# A nanobody against UPF0102 protein OMM_06521

The target is the UPF0102 protein OMM_06521 from Desulfobacterales, possibly a single domain of it, and the binder is a nanobody (VHH). All structures and outcomes here are computational predictions, not experimental measurements.

Target: MKDKRHQLGKDSETLAVNYLLENGYTIIQRNFRTKGGEIDIIARENNTLVFVEVKSRTSTRYGHALQSLTHRQKKRLTKTALMYLHQHQMKNQSARFDVVAIQKKQYTGTDIRLIKNAFEIMS

Starting design: QVQLVETGGGLVQPGGSLKLSCAASGSTISSYYVGWYRQAPGKQRELVATMHKDRIRYSEDSVKGRFTISRDNAKNTVYLQMNSLKPEDTAVYYCNAQRVNYGIENYWGQGTQVTVSS

The predicted pose of the binder on its target:
């Protein structure tokens, strides 16, 4: 079980990175970790710093996975992103959160959806 | 480490054509995601085109049917053929090469100016 979920997570993050590159993003960092949280991908679209969460499912409830981010989860991601901005002395940097949603379907392959500005940075 | 140098910019009249070149040195770029970006005065830098292997993507609104990205792996060079140029295409054009394996490699050129005016 651990190996299958770990492998799915690695495969999904790699798909997300390649999808972002194909969509004109540049990748700055992966797996930024703090004591309070983790951000999967940090990227740049033009002059905007983009914190990216990768969501992956093998079920048919694709939309449900996107709506499952709780207020607490969004607040934790926001605190982690603000810590990144502080550590890199990025005052007044334009920033947002995007979601890459990946749905592996049994018969039709893999669907990837990029949701820009999926939630606002919470204070 | 890769160095990128753009050439081929200049002044051209509306309706004209230019071919930009991005010469890479220090490593071969055949395995990189390569692309062209541009930045007009007072605007944010935006994607023009990207290429990885045989997959090509163009910006839908700004380049539809007028620009072609290509590369010559033997010359380690990426090209942007720009046809039917409009004043709105005036910008500094930048070449980018990026590869994400265990680490992140991300290289930019210094840019080349393209000016379209009558």
């Amino acid at each position: 079980m651990k190996d299958k979920r770990h492998q799915l997570g690695k495969d999904s993050e790699t798909l997300a990175v390649n999808y972002l590159l194909e969509n004109g993003y540049t990748i700055i960092q992966r797996n930024f970790r703090t004591k309070g949280g983790e951000i999967d991908i940090i990227a740049r679209e033009n002059n905007t710093l983009v914190f990216v969460e990768v969501k992956s499912r093998t079920s048919t409830r694709y939309g449900h996975a996107l709506q499952s981010l709780t207020h607490r989860q969004k607040k934790r991601l926001t605190k982690t992103a603000l810590m990144y901005l502080h550590q890199h002395q990025m005052k007044n940097q334009s920033a947002r959160f995007d979601v890459v949603a990946i749905q592996k379907k049994q018969y039709t392959g893999t669907d990837i959806r990029l949701i820009k500005n999926a939630f606002e940075i919470m204070s | 480490q890769v160095q990128l140098v753009e050439t081929g910019g200049g002044l051209v009249q509306p309706g004209g054509s230019l071919k930009l070149s991005c010469a890479a040195s220090g490593s071969t770029i055949s395995s990189y995601y390569v692309g062209w970006y541009r930045q007009a005065p007072g605007k944010q830098r935006e994607l023009v085109a990207t290429m990885h292997k045989d997959r090509i993507r163009y910006s839908e609104d700004s380049v539809k049917g007028r620009f072609t990205i290509s590369r010559d792996n033997a010359k380690n060079t990426v090209y942007l053929q720009m046809n039917s140029l409009k004043p709105e295409d005036t910008a500094v054009y930048y070449c980018n090469a990026q590869r994400v394996n265990y680490g992140i490699e991300n290289y930019w050129g210094q840019g080349t100016q393209v000016t379209v005016s009558s």

Residues are numbered sequentially along each chain, not by an antibody scheme. The nanobody sits across the end of a target helix (V17 to N23), a turn (G24, Y25) and the following strand (T26 to R30).

On the helix, CDR1 residue Y33 hydrogen-bonds to N18 and lies against L21 and E22. From CDR2, R55 forms a salt bridge with E22 and R57 rests on N23. CDR3 covers the strand through Q98, V100 and I104, all in contact with target I27. Framework residues Y37 and L47 meet target G24, while Q44 reaches target N47.

Each step is compared with the working design, the best so far.

## 1. Y33->S, I104->H, N106->D

With Y33->S in CDR1 and I104->H and N106->D in CDR3, the design ranks lower. The model cannot place it reliably, so its contacts are unknown. Serine gives up the ring that covered target L21, and histidine brings polarity near target I27. Either could matter, but their effects cannot be separated.

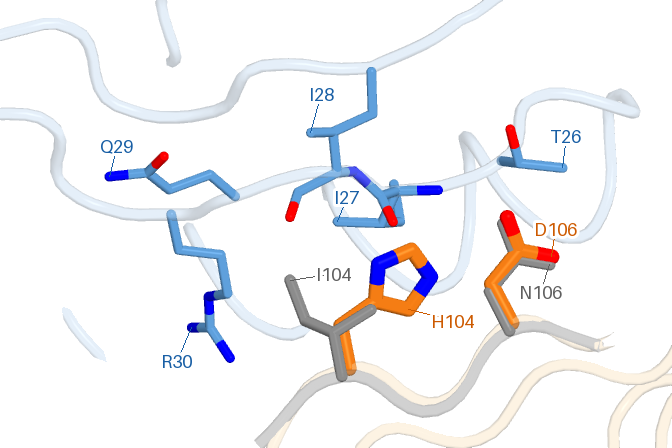
I104->H and N106->D overlaid on the earlier pose near target T26 to R30, with old side chains gray, new ones orange and target residues blue. In every panel, a dashed line is a polar contact in that particular model; only those that persist from model to model count as bonds in the text.

## 2. R55->K

R55->K in CDR2 leaves the ranking essentially unchanged. Lysine keeps the salt bridge to target E22, suggesting that either positive side chain serves. The working design retains arginine.

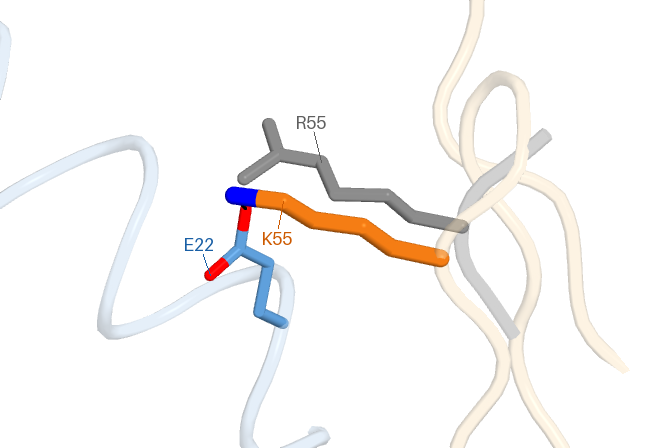
R55->K beside target E22.

## 3. R55->H, Q98->W, I104->L

Combining R55->H, Q98->W and I104->L is predicted to destabilize the complex. No dependable binding arrangement emerges. Mostly neutral histidine is a poor partner for target E22, tryptophan adds bulk near L21 and T26, and leucine changes the shape presented to I27. None is tested alone.

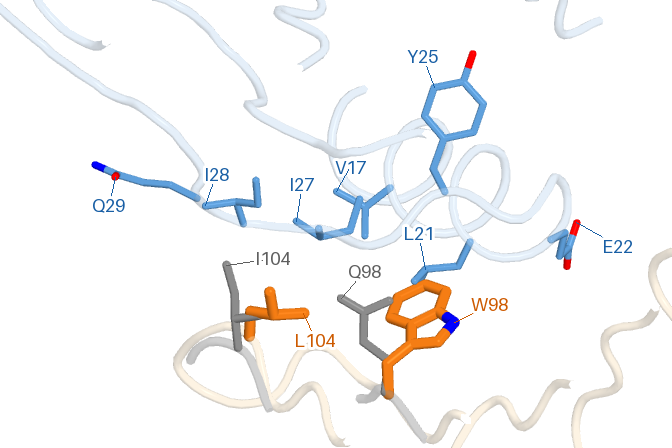
Q98->W and I104->L overlaid on the earlier pose near target L21, Y25, I27 and Q29.

## 4. V100->F

The CDR3 substitution V100->F gives a predicted loss. Valine nestles against target V17 and I27, whereas the phenylalanine variant has no well-defined position. The ring is hydrophobic too, but may be too large for this patch.

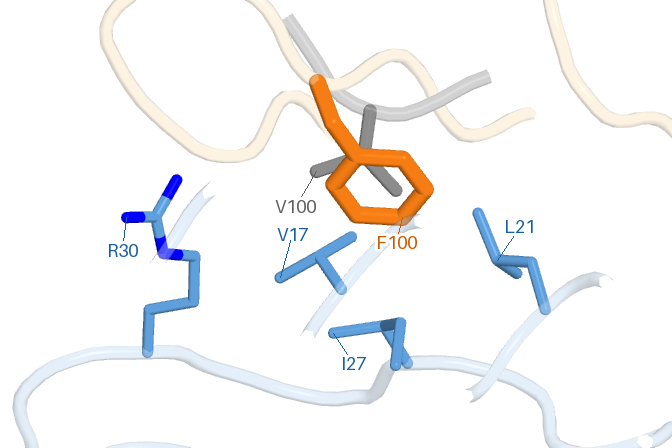
V100->F among target V17, L21, I27 and R30.

## 5. Y33->R, V100->I, N106->G

The variant carrying Y33->R, V100->I and N106->G is less likely to bind, by the model. Its placement is uncertain. It alters the binder residues facing both target L21 and I27, and adds flexibility where N106 grazed the strand, so no single cause can be assigned.

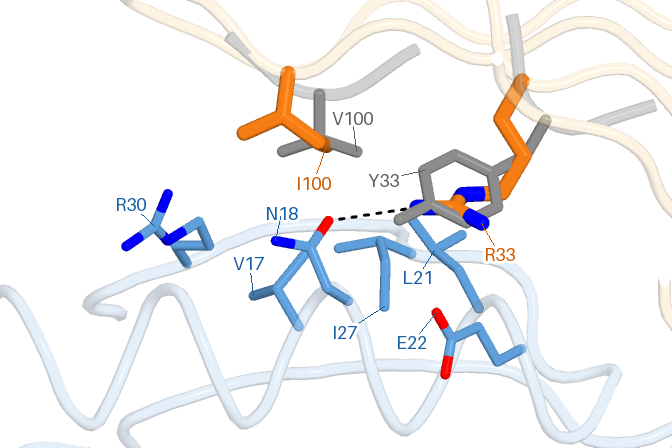
Y33->R and V100->I near target V17, N18, L21, E22 and I27.

## 6. Q98->R

Q98->R in CDR3 is predicted to bind worse. Glutamine lies against target L21 and T26 and hydrogen-bonds to the I27 backbone. The arginine variant cannot be positioned with confidence, perhaps because a longer, charged side chain fits poorly in this partly hydrophobic spot.

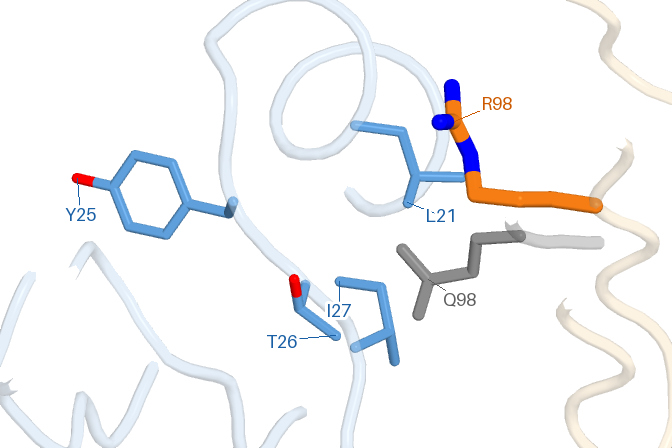
Q98->R beside target L21, Y25, T26 and I27.

## 7. R57->K

R57->K in CDR2 ranks higher and enters the working design. Both side chains rest on target N23 and both are positive, so the contacts do not explain the improvement.

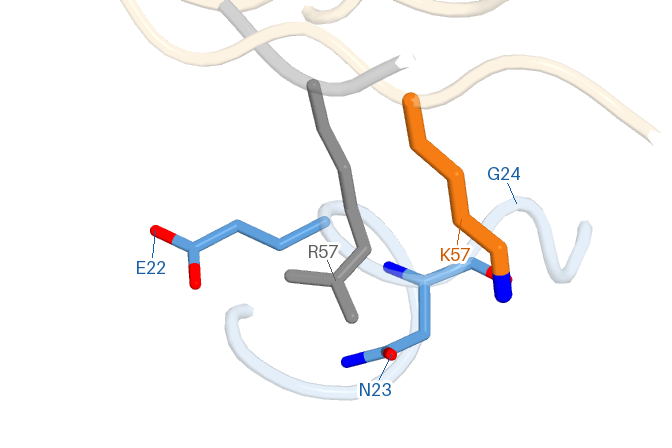
R57->K near target E22, N23 and G24.

## 8. I104->V

Shortening a CDR3 side chain with I104->V brings a predicted loss. Isoleucine covers part of the target strand around I27 and Q29, while the valine variant has no reliable placement. The missing carbon may be needed to reach that surface.

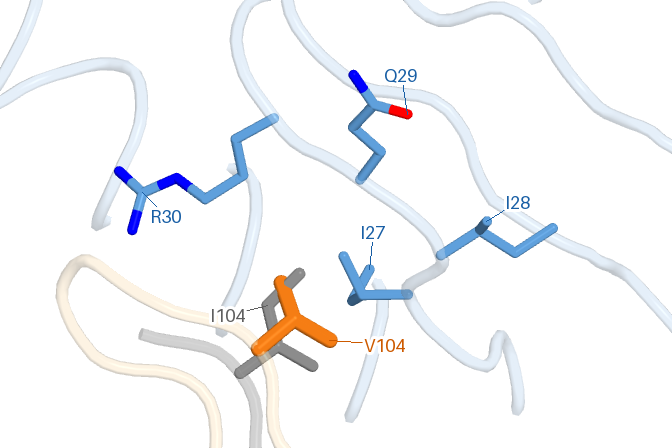
I104->V beside target I27 to R30.

## 9. N101->D

N101->D in CDR3 makes no appreciable difference to predicted binding and is not kept. Asparagine hydrogen-bonds to target R30 through the binder's backbone. Aspartate only brushes R30, forming no salt bridge despite its complementary charge.

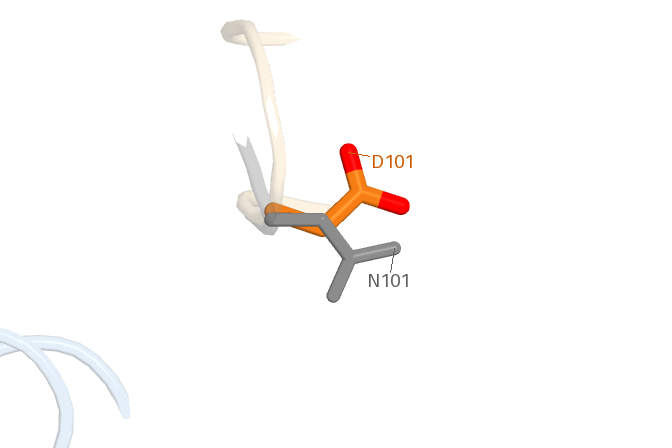
N101->D, with no target residue close enough to be drawn.

## 10. Y33->R, T50->V, H52->Y

Together, Y33->R in CDR1 and T50->V and H52->Y in CDR2 give a large predicted gain. All are carried forward, alongside K57.

In the outgoing working design, Y33 lies against target L21 and E22, and H52 makes no consistent contact. Now Y52 covers N18, L21 and E22 and hydrogen-bonds to N18, much as Y33 did at the start. R33 stays against L21 and hydrogen-bonds to the backbone of target L21 and Y25, a suitable role for arginine where a helix ends and carbonyls are exposed. V50 settles on target G24, which threonine only skimmed.

Elsewhere, binder Q44 gains a hydrogen bond to target N47, and Q98 gains packing against I27 while losing a hydrogen bond to the Y25 backbone. No substitution can take sole credit. Since R33 also appeared in the lower-ranking step 5, its value may depend on its neighbors.

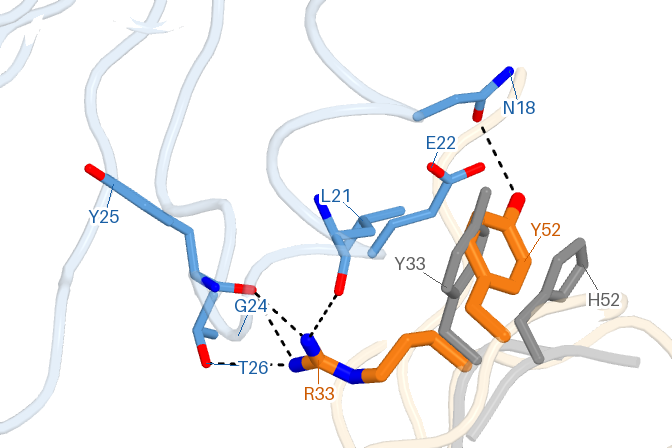
Y33->R and H52->Y near target N18, L21, E22, G24 and Y25.

## 11. Y102->F, I104->M, N106->R

The CDR3 combination Y102->F, I104->M and N106->R ranks far lower. The model finds no convincing arrangement. Of the replaced residues, only I104 has steady target contacts, along I27, I28 and Q29. Flexible methionine may fit there less well, though the other substitutions could disturb the loop.

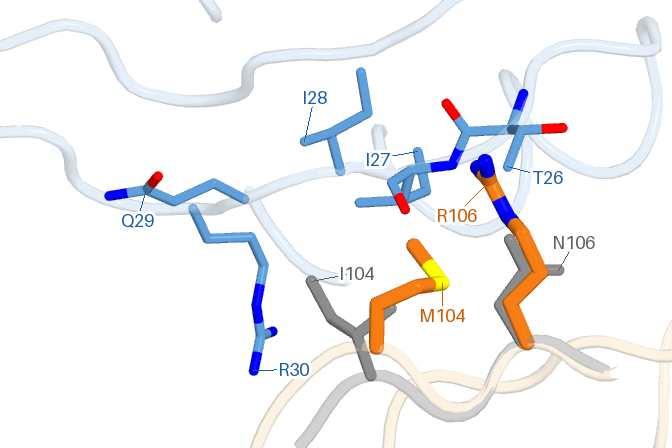
I104->M and N106->R overlaid on the earlier pose near target T26 to R30.

## 12. R33->Q, Y52->R, I104->V

R33->Q, Y52->R and I104->V together are predicted to destabilize the complex severely. The new contacts cannot be established. The variant replaces the arginine bonded to the target backbone, removes the ring over target L21, and repeats the shortening that was unfavorable in step 8.

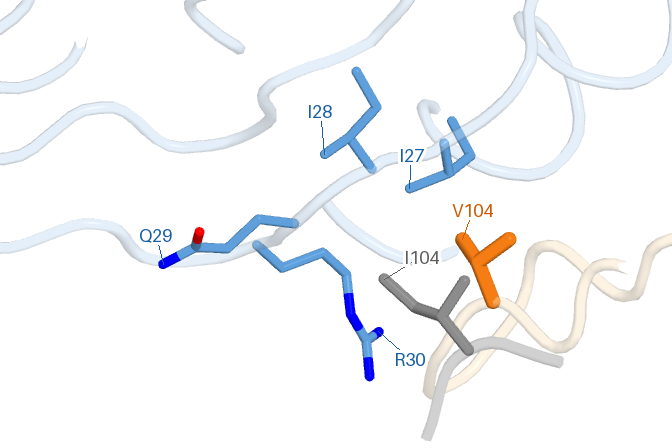
I104->V overlaid on the earlier pose near target I27 to R30.

## 13. V100->I

On its own, V100->I is predicted to bind worse. Valine touches target V17, L21 and I27. Isoleucine keeps V17 and I27 but exchanges L21 for R30. Taken with step 4, this suggests that the hydrophobic patch suits valine's compact shape better than anything larger tried.

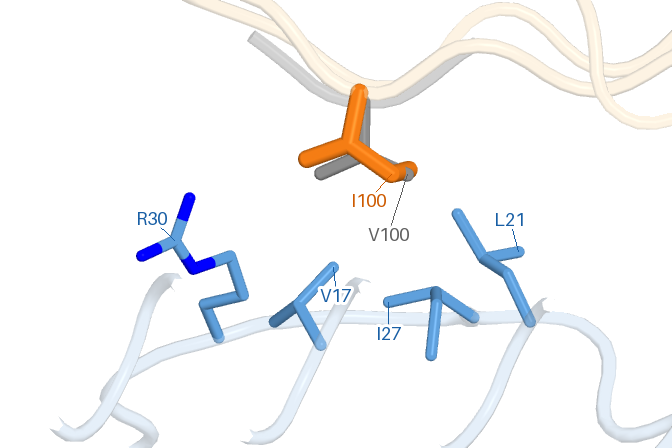
V100->I among target V17, L21, I27 and R30.

## 14. R33->N, Y52->F, V100->I

With R33->N, Y52->F and V100->I, the design is far less likely to bind, by the model. Its position is unresolved. Asparagine is probably too short to reproduce arginine's bonds to the target backbone, and phenylalanine lacks a hydroxyl to offer target N18. The drop exceeds that for V100->I alone, implicating one or both of the other substitutions.

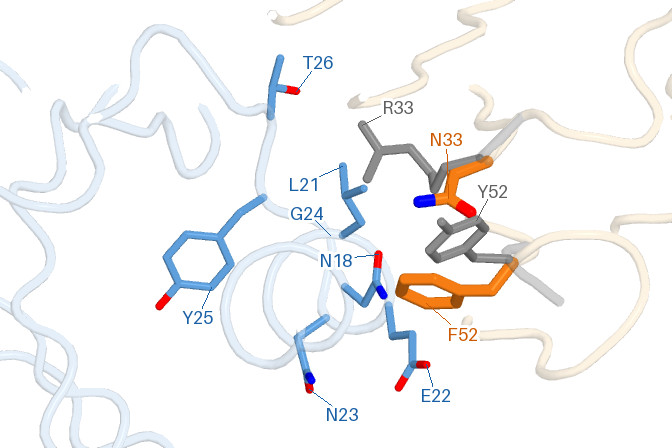
R33->N and Y52->F overlaid on the earlier pose near target N18, L21, E22 and Y25.

## 15. Y52->F, V100->Q, Y102->R

A large predicted loss follows Y52->F, V100->Q and Y102->R. No trustworthy placement is found. Besides removing the hydroxyl near target N18, the variant offers a polar amide to hydrophobic V17, L21 and I27. Both are plausible costs, and the new charge at binder position 102 may contribute.

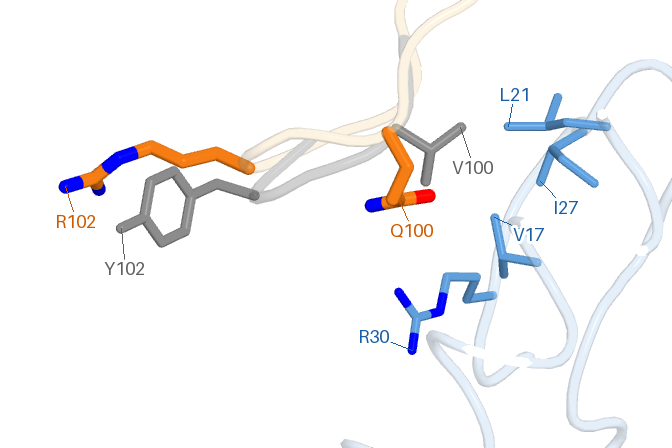
V100->Q and Y102->R near target V17, L21, I27 and R30.

## 16. V50->Y

V50->Y in CDR2 ranks far lower. Valine touches only target G24, whereas tyrosine spreads across E22, N23 and G24 and hydrogen-bonds to the E22 and G24 backbone. Binder K53 also gains a salt bridge to E22.

However, Q44 loses its hydrogen bond to target N47, Y52 loses close contact with N18, and K57 leaves N23. The bulky ring appears to shift the binder, so that richer local contacts come at the expense of the wider fit.

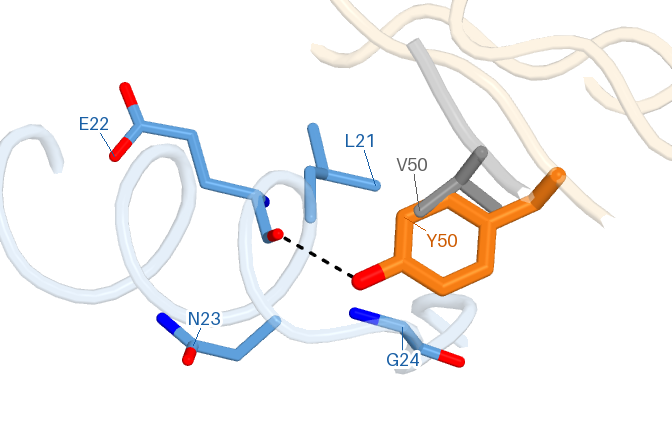
V50->Y beside target L21 to G24.

## The final design

The best design is the one from step 10, carrying Y33->R, T50->V, H52->Y and R57->K. It ranks far higher than the start, with a modelled interface of moderate confidence.

Final design: QVQLVETGGGLVQPGGSLKLSCAASGSTISSYRVGWYRQAPGKQRELVAVMYKDRIKYSEDSVKGRFTISRDNAKNTVYLQMNSLKPEDTAVYYCNAQRVNYGIENYWGQGTQVTVSS

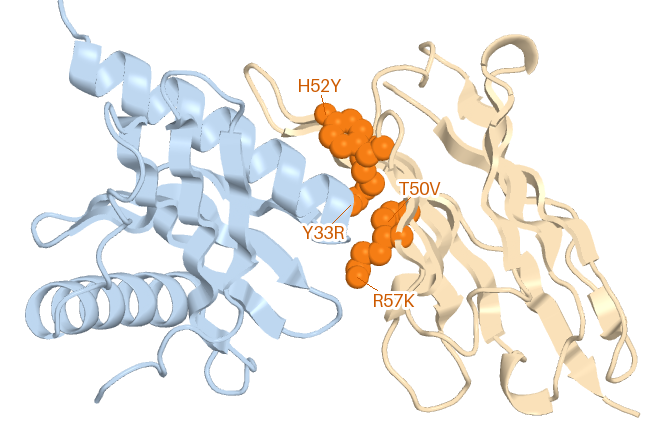
The whole final complex, with the target pale blue, the binder pale orange and side chains that differ from the start as orange spheres.

## What the predictions favor

At the target helix, the predictions favor binder Y52, an aromatic ring with a hydroxyl for N18, together with R33, a long hydrogen-bond donor for the L21 and Y25 backbone. Compact V50 accompanies them against G24. These are supported as a set. Lysine is preferred to arginine at 57, while the two are equivalent at 55, beside target E22.

Along the target strand, the favored side chains are neutral Q98 for the I27 backbone, small hydrophobic V100 for V17, L21 and I27, and I104 to cover I27 to Q29. Binder N101, Q44 and L47 add hydrogen bonds at the edges.

The changes to avoid are a bulky ring at 50, enlargement at 100, shortening at 104 and arginine at 98. Close fit appears to count for more on this surface than additional contacts.